Designing an antibody Fv against a LysR family regulator

The starting design is an antibody Fv set against a LysR family transcriptional regulator from Secundilactobacillus, possibly just one domain of that protein. Every structure and binding outcome here is a computed prediction, not a measurement.

Target sequence: MQTFMTVYETRNFSVAAKQLFISQPSVSVQINRLEQTLDMTLFVRNGRRQVQPTPAADQLYLPISGSMKSGNRLSWQSNN

Starting design: VH: EVQLVESGGGLVQPGGSLRLSCAASGFTLSSYNIHWVRQAPGKGLEWVGLIFLEIGLKIYDPKFQDRATISADNSKNTAYLQMNSLRAEDTAVYYCARNFSYKFDYWGQGTLVTVSS VL: DIQMTQSPSSLSASVGDRVTITCRASRDIGSNLNWYQQKPGKAPKVLIYYADNLVEGVPSRFSGSGSGTDYTLTISSLQPEDFATYYCLQHLLFPYTFGQGTKVEIK

Predicted complex (target, then binder):
Amino acid sequence: MQTFMTVYETRNFSVAAKQLFISQPSVSVQINRLEQTLDMTLFVRNGRRQVQPTPAADQLYLPISGSMKSGNRLSWQSNN
Amino acid sequence: EVQLVESGGGLVQPGGSLRLSCAASGFTLSSYNIHWVRQAPGKGLEWVGLIFLEIGLKIYDPKFQDRATISADNSKNTAYLQMNSLRAEDTAVYYCARNFSYKFDYWGQGTLVTVSS
Amino acid sequence: DIQMTQSPSSLSASVGDRVTITCRASRDIGSNLNWYQQKPGKAPKVLIYYADNLVEGVPSRFSGSGSGTDYTLTISSLQPEDFATYYCLQHLLFPYTFGQGTKVEIK
């Protein structure tokens, strides 16, 4: 989850990797795993390392209430 | 061998609360998205929400957000749906389903909740 | 919310008939659509996922097609065990939403 939120906020895999103290390939693998598990596309490539969040990613990001997308509200639980 | 079994349904008065259980066997529940889907008698299917315990994700249909809580207990391999402030229109069979590879591949048998005064 | 409108709401057909059921989304859902079959008293069962992928073990008389907002489930030669209610489901955005269902009955 932290990897998702960091990529969402930075719009860049390499910048996110620096903030998380992990490799950029590890960021990519974690995002791909999340997308496969959810069966959703969360980021679209907009350059070599730059990405744009999809509407699905907007719904998952906690600061986003449901007001932009038909009143949807999402919640996150801290990992155990 | 993959199986989901719902339980905890029954008769409840309006304004009451109920906790439904979804016991999983044949797989580790925390590694999958578990969804709740309900069906009022004679009506269609309605998505309630999901939990993905491994990453702490919970998502609800907004119409249930104020009065539904989805949770899970990894030690019991079980997911839960808590419904509060129940109304007559919440009368339904409640299913849990596992999501894998773009589909709800396994469903429980459902548990009936009847809300009646 | 993405609204899913199924057509028809019900139909009567004979064994051997070709049956088509349509599902229209209120916006482009990019093939994020599944078809489920439900018999009375039973949980739903997935037939087709991601618009046109047949689930292993589902008879080949079932097929899915469509893109964008318009999707179709086809049963090429209806069998006695196919009399059921069919639902489409979109999974592009939360909340996931089902169509209202299409009941297929014996003529």

Numbering runs sequentially along each chain. Heavy N33 hydrogen-bonds to the backbone of target T37, while CDR-H3 gathers around target D39. CDR-H2 stretches across target M1, T37, L38, L60 and L74 to Q77. From CDR-L3, light L93 and F94 cover target M40, P55, A56 and Q59. Each trial alters the incumbent, the best design so far, and is compared with it.

Trial 1. Heavy F100L and K103W change CDR-H3, where F100 grazes target D39 and K103 has no steady contact. The variant is predicted to lose affinity. It has no reliable placement, so contacts cannot explain the loss; these residues may help shape the loop. The start remains the incumbent.

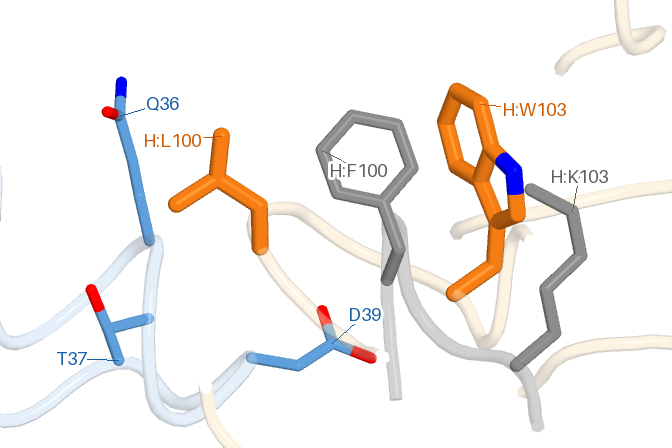
Heavy F100L and K103W near target Q36, T37 and D39, with old side chains gray, new ones orange and target residues blue. These views use one predicted model apiece and draw its polar contacts as dashes; the text follows the consensus of the predictions, so the two can differ.

Trial 2. Heavy L53D and I59V change CDR-H2. L53 has no lasting contact, while I59 rests against target L60 and L74. Judged against the incumbent, the modelled hold is looser, and both changes are dropped. The binding geometry is uncertain, but a new charge or a shorter hydrophobic side chain could be responsible.

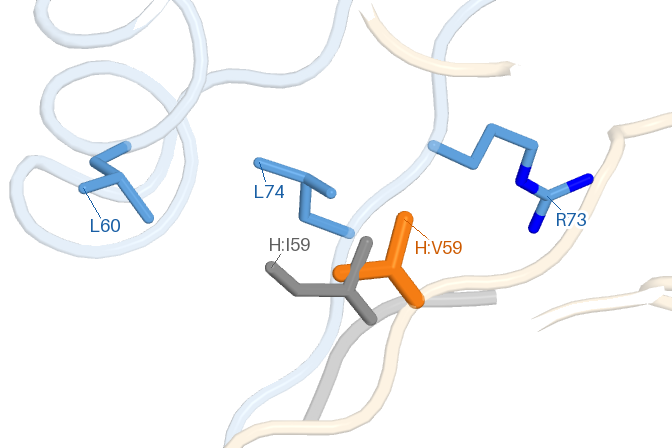
Heavy I59V with target L60, R73 and L74.

Trial 3. Heavy K58I replaces a lysine that lies against target Q77 and hydrogen-bonds to it; light N32R replaces a CDR-L1 residue with no steady partner. With these changes, predicted binding improves, and both are carried forward. I58 only brushes target L74, S75 and W76, but R32 meets target M40 and hydrogen-bonds to T41 and the D39 backbone. Arginine's reach plausibly supplies the gain, though neither change is tested alone.

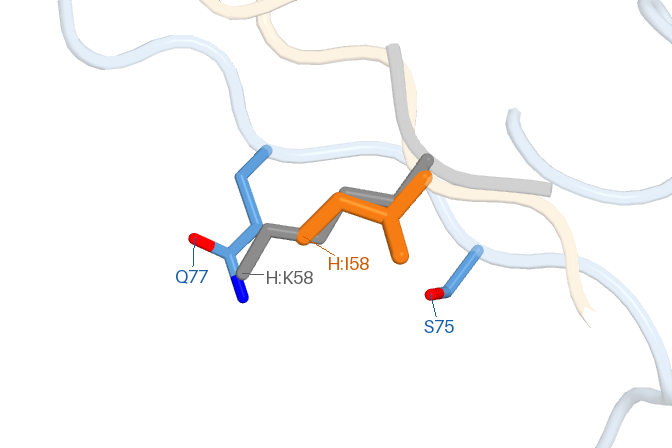
Heavy K58I with target S75 and Q77.

Trial 4. Heavy L57A trims a leucine touching target L60, and heavy I58K restores lysine at a position that skims target L74 to W76. The pair seems to diminish predicted affinity greatly and is discarded. No dependable pose emerges. Since the start accommodates K58, lost hydrophobic contact at 57 is the likelier cause.

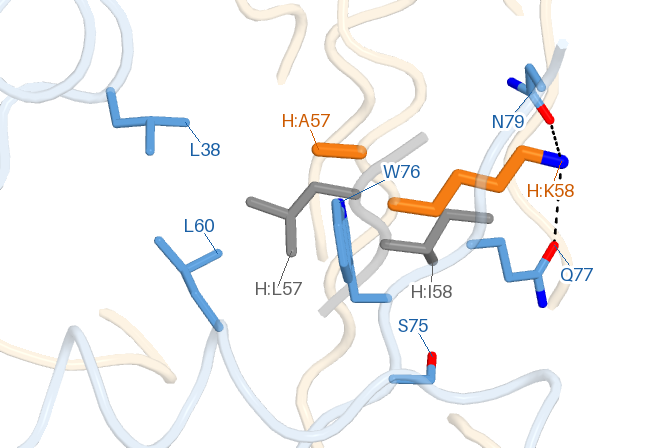
Heavy L57A and I58K with target L38, L60, W76 and Q77.

Trial 5. Light L93R and Y96N alter CDR-L3, where L93 sits against target P55, A56 and Q59, and Y96 grazes target L38 and M40. The thing to know about this pair is that it sharply weakens the predicted interaction. The complex is too uncertain to read, but polar replacements may suit this largely nonpolar surface poorly. The incumbent stays.

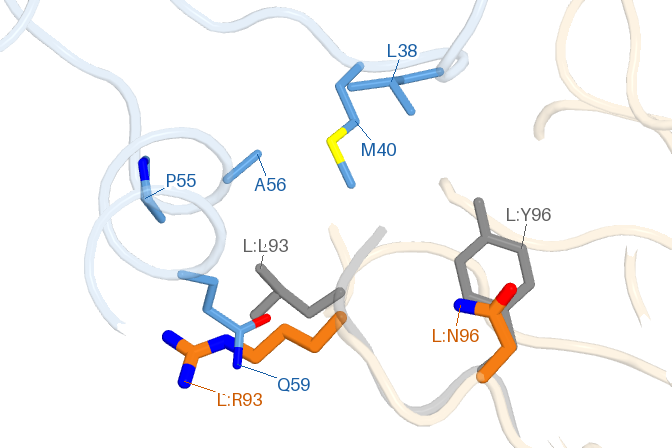
Light L93R and Y96N with target L38, M40, P55, A56 and Q59.

Trial 6. Heavy L57V shortens the residue on target L60. Light F94W enlarges a ring that lies against target M40 and Q59, where its backbone also hydrogen-bonds to Q59. The variant roughly keeps its predicted affinity. Both new residues retain those contacts, although the pose shifts, parting heavy F52 from target L38 and light L93 from target Q59. Similar chemistry appears tolerated, but neither change is adopted.

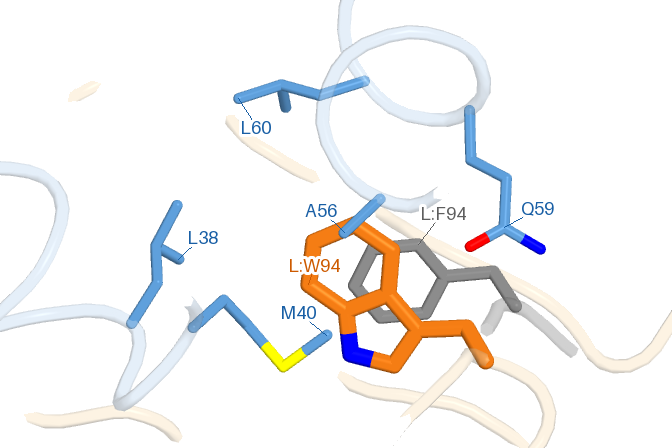
Light F94W with target M40, Q59 and L60.

Trial 7. Heavy N33A removes the CDR-H1 amide bonded to the target T37 backbone, and heavy F100E puts an acid where phenylalanine grazes target D39. The computed hold is looser than the incumbent's, so both are dropped. A33 touches T37, while E100 has no steady partner. Some contacts form elsewhere, but heavy S101 and light R32 lose their hydrogen bonds to D39, perhaps because the nearby acids repel.

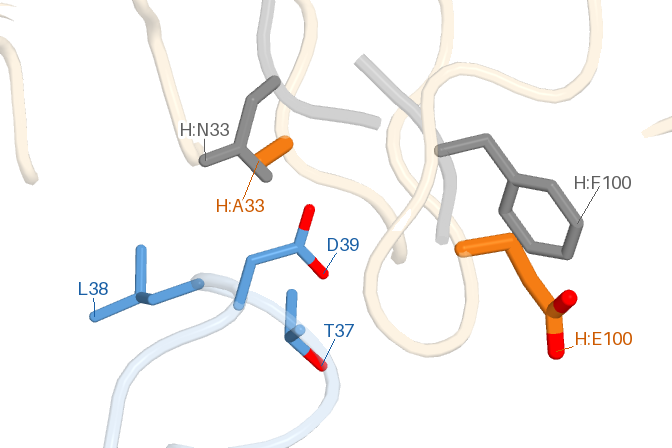
Heavy N33A and F100E with target T37, L38 and D39.

Trial 8. Heavy Y102A removes a ring lying on target D39, from a residue whose backbone also bonds to it. Light L93V shortens the leucine at target P55, A56 and Q59. With these changes, predicted binding weakens greatly, and the incumbent stands. No trustworthy pose remains; shrinking contact residues on both chains may cost too much buried surface.

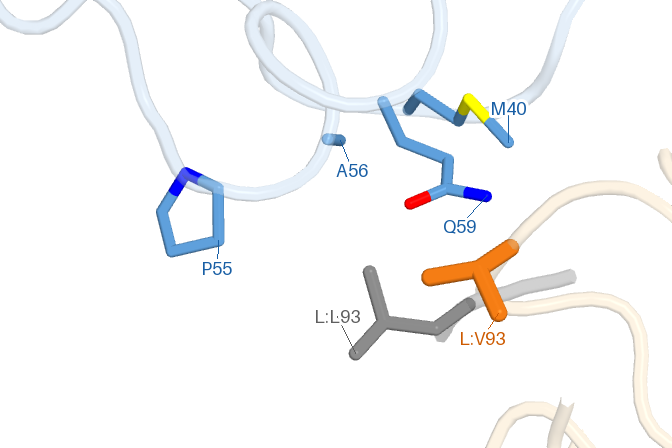
Light L93V with target P55, A56 and Q59.

Trial 9. Heavy N33Y replaces the hydrogen-bond partner of target T37, and heavy K103Y replaces a lysine now just reaching target D39. The pair seems to diminish predicted affinity severely and is set aside. Without a credible pose the cause is unclear, though a ring at 33 might crowd the target.

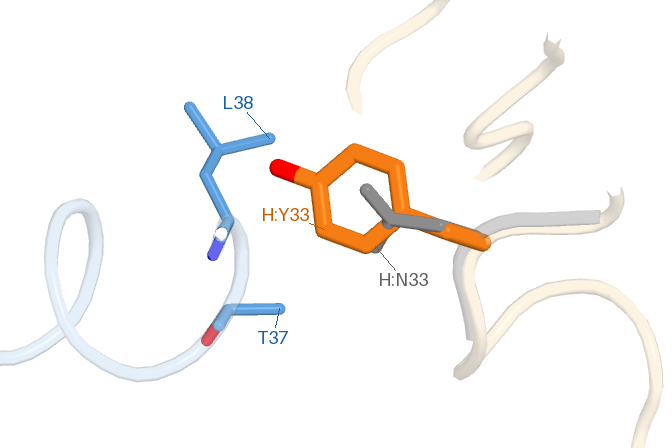
Heavy N33Y beside target T37 and L38, with the variant laid onto the earlier design's pose.

Trial 10. Heavy N99Q lengthens an amide bonded to target D39, and light F94Y adds a hydroxyl to the ring on target M40 and Q59. This pair strengthens the predicted interaction and joins the incumbent. Q99 keeps D39 and also bonds to the target L38 backbone, while Y94 preserves the old contacts. The pose shifts, bringing heavy I59 onto target P63 and breaking the bond from heavy N33 to target T37. Glutamine's extra reach may help, but its share cannot be separated.

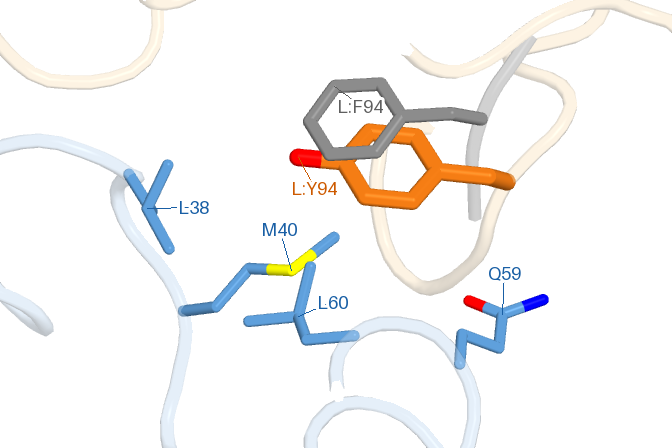
Light F94Y with target L38, M40, Q59 and L60.

Trial 11. Heavy L57Y places a ring where leucine meets target L60, and heavy Q99R replaces the amide bonded to target L38 and D39. The variant is predicted to lose much of its affinity and is not kept. Its placement is unreliable. Arginine might seem a natural partner for aspartate, but either larger residue could overfill its site.

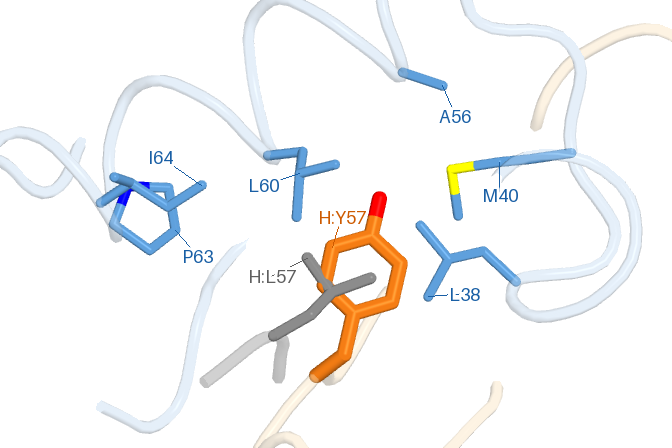
Heavy L57Y with target L38, M40, L60 and P63.

Trial 12. Heavy N33Y returns, with N33 now only skimming target T37 and L38. Light L93T replaces the leucine on target P55, A56 and Q59. Against the incumbent, the modelled hold is far looser, and both are dropped. No clear pose forms. Tyrosine at 33 again falls under suspicion, as does a shorter, more polar residue at 93.

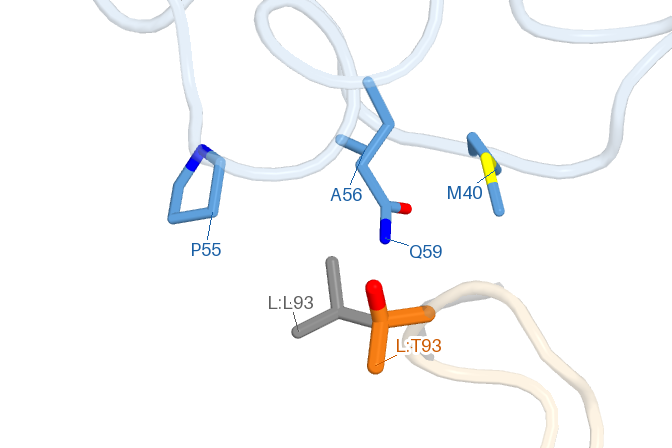
Light L93T beside target P55, A56 and Q59, with the variant laid onto the earlier design's pose.

Trial 13. Heavy Y102A removes the ring on target D39, and light Y96N removes the one grazing target L38 and M40. With these changes, predicted binding weakens, so neither stays. A102 hardly reaches D39, and N96 has no steady contact. In the shifted pose, light R32 forms a salt bridge and light Y50 a hydrogen bond with D39, but heavy Q99 lets go of it and heavy I55 leaves target M1. The new contacts apparently fail to compensate. Each change fared worse earlier beside a light L93 change, hinting that this leucine matters, although the incumbent then differed.

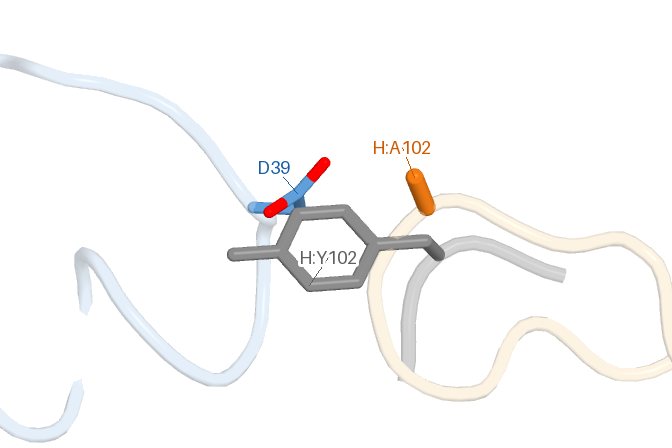
Heavy Y102A with target D39.

Trial 14. Heavy L57M and I59T replace residues resting on target L60 and P63, respectively. They seem to diminish predicted affinity greatly and are discarded. The binder adopts a different pose, with M57 against target M40, Q59 and L60, and T59 hydrogen-bonded to Q59. Branched hydrophobic residues here may help hold the earlier orientation.

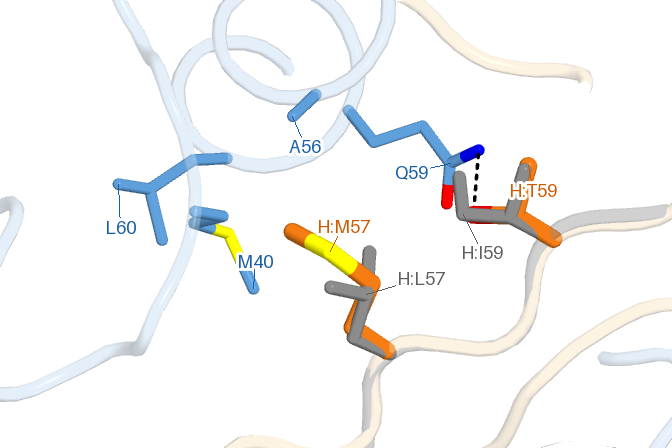
Heavy L57M and I59T with target M40, Q59 and L60, the old binder laid onto the new pose.

Trial 15. Heavy N33F puts a ring at the position skimming target T37 and L38, while light Y94F removes the hydroxyl from the ring on target M40 and Q59. The pair sharply weakens the predicted interaction, and the incumbent stays. No convincing pose appears. Earlier incumbents carry F94, so aromatic bulk at 33 is the stronger suspect.

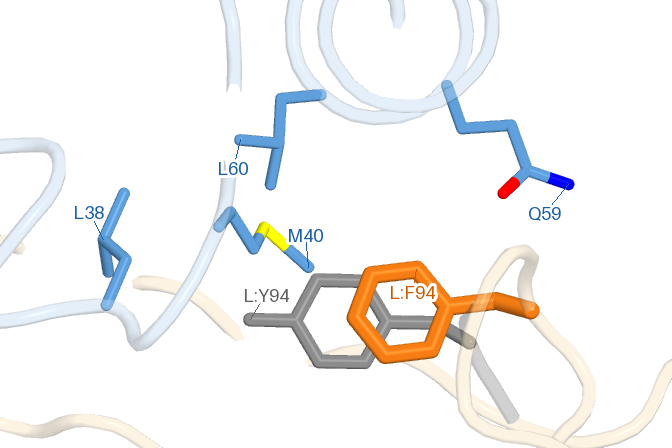
Light Y94F with target L38, M40, Q59 and L60.

Trial 16. Light L93M and Y94K replace the neighbors that cover target M40, P55, A56 and Q59. The variant suffers a large predicted loss of affinity and is dropped. In a different pose, M93 has no steady partner and K94 bonds to the target L38 backbone. Flexible side chains probably cannot reproduce the fit of a leucine and a ring.

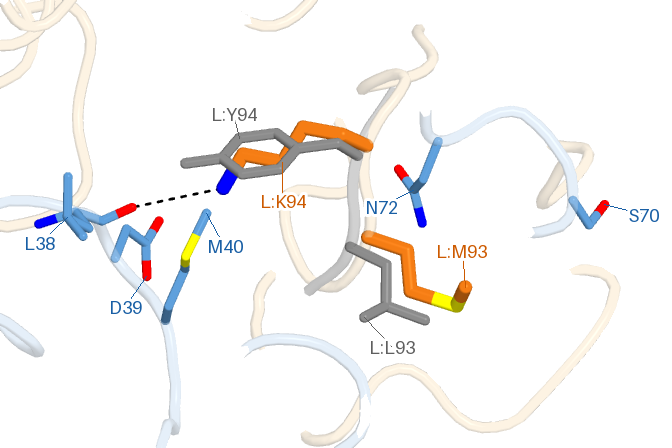
Light L93M and Y94K with target L38, D39 and M40, the old binder laid onto the new pose.

Trial 17. Heavy N33L replaces the amide skimming target T37 and L38, and light Y96F removes the hydroxyl from the ring grazing target L38 and M40. The modelled hold is firmer than the incumbent's, and both are kept. L33 now nestles against T37 and L38, and F96 against M40, though a shift in pose parts heavy I59 from target P63. Both changes plausibly turn glancing polar contacts into closer hydrophobic ones.

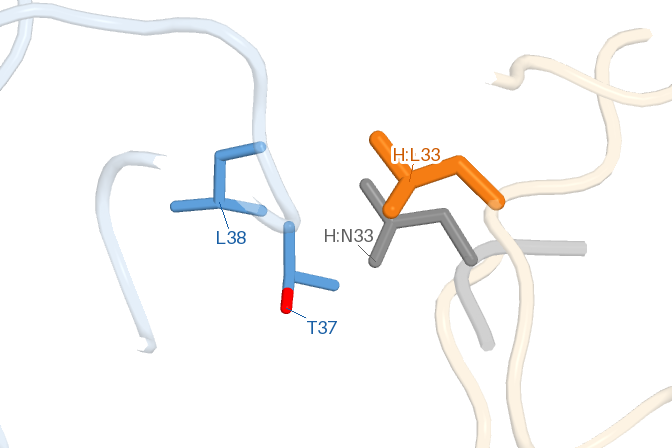
Heavy N33L with target T37 and L38.

This variant is the best overall, carrying heavy N33L, K58I and N99Q with light N32R, F94Y and Y96F. It is predicted to bind far better than the start, with a confidently modelled interface.

Final design: VH: EVQLVESGGGLVQPGGSLRLSCAASGFTLSSYLIHWVRQAPGKGLEWVGLIFLEIGLIIYDPKFQDRATISADNSKNTAYLQMNSLRAEDTAVYYCARQFSYKFDYWGQGTLVTVSS VL: DIQMTQSPSSLSASVGDRVTITCRASRDIGSRLNWYQQKPGKAPKVLIYYADNLVEGVPSRFSGSGSGTDYTLTISSLQPEDFATYYCLQHLLYPFTFGQGTKVEIK

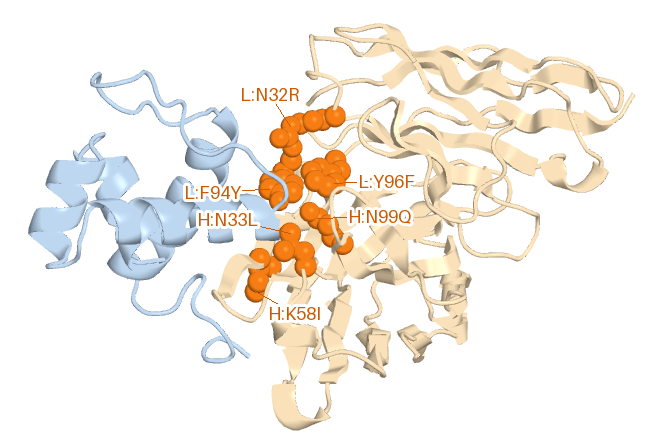
The whole final complex, with the target pale blue, the binder pale orange and side chains that differ from the start as orange spheres.

The predictions favor hydrogen bonds around target D39, flanked by hydrophobic contacts. Heavy Q99, the backbones of heavy S101 and Y102, and light R32 all bond to D39. Long polar side chains suit heavy 99 and light 32, where glutamine also reaches the target L38 backbone and arginine reaches target T41, while the ring of heavy Y102 lies against D39.

Around this center, the models favor leucine at heavy 33 for target T37 and L38, with heavy F52 on T37 and heavy I55 on target M1. Target L60 suits a branched hydrophobic residue at heavy 57. Target P55, A56 and Q59 suit leucine at light 93, and target M40 suits aromatic rings at light 94 and 96.

The predictions argue against rings at heavy 33, an acid at heavy 100, alanine at heavy 102, tiny, aromatic or unbranched residues at heavy 57, replacing light L93, and losing the rings at light 94 or 96. Because every trial pairs changes, these single-position preferences remain inferences.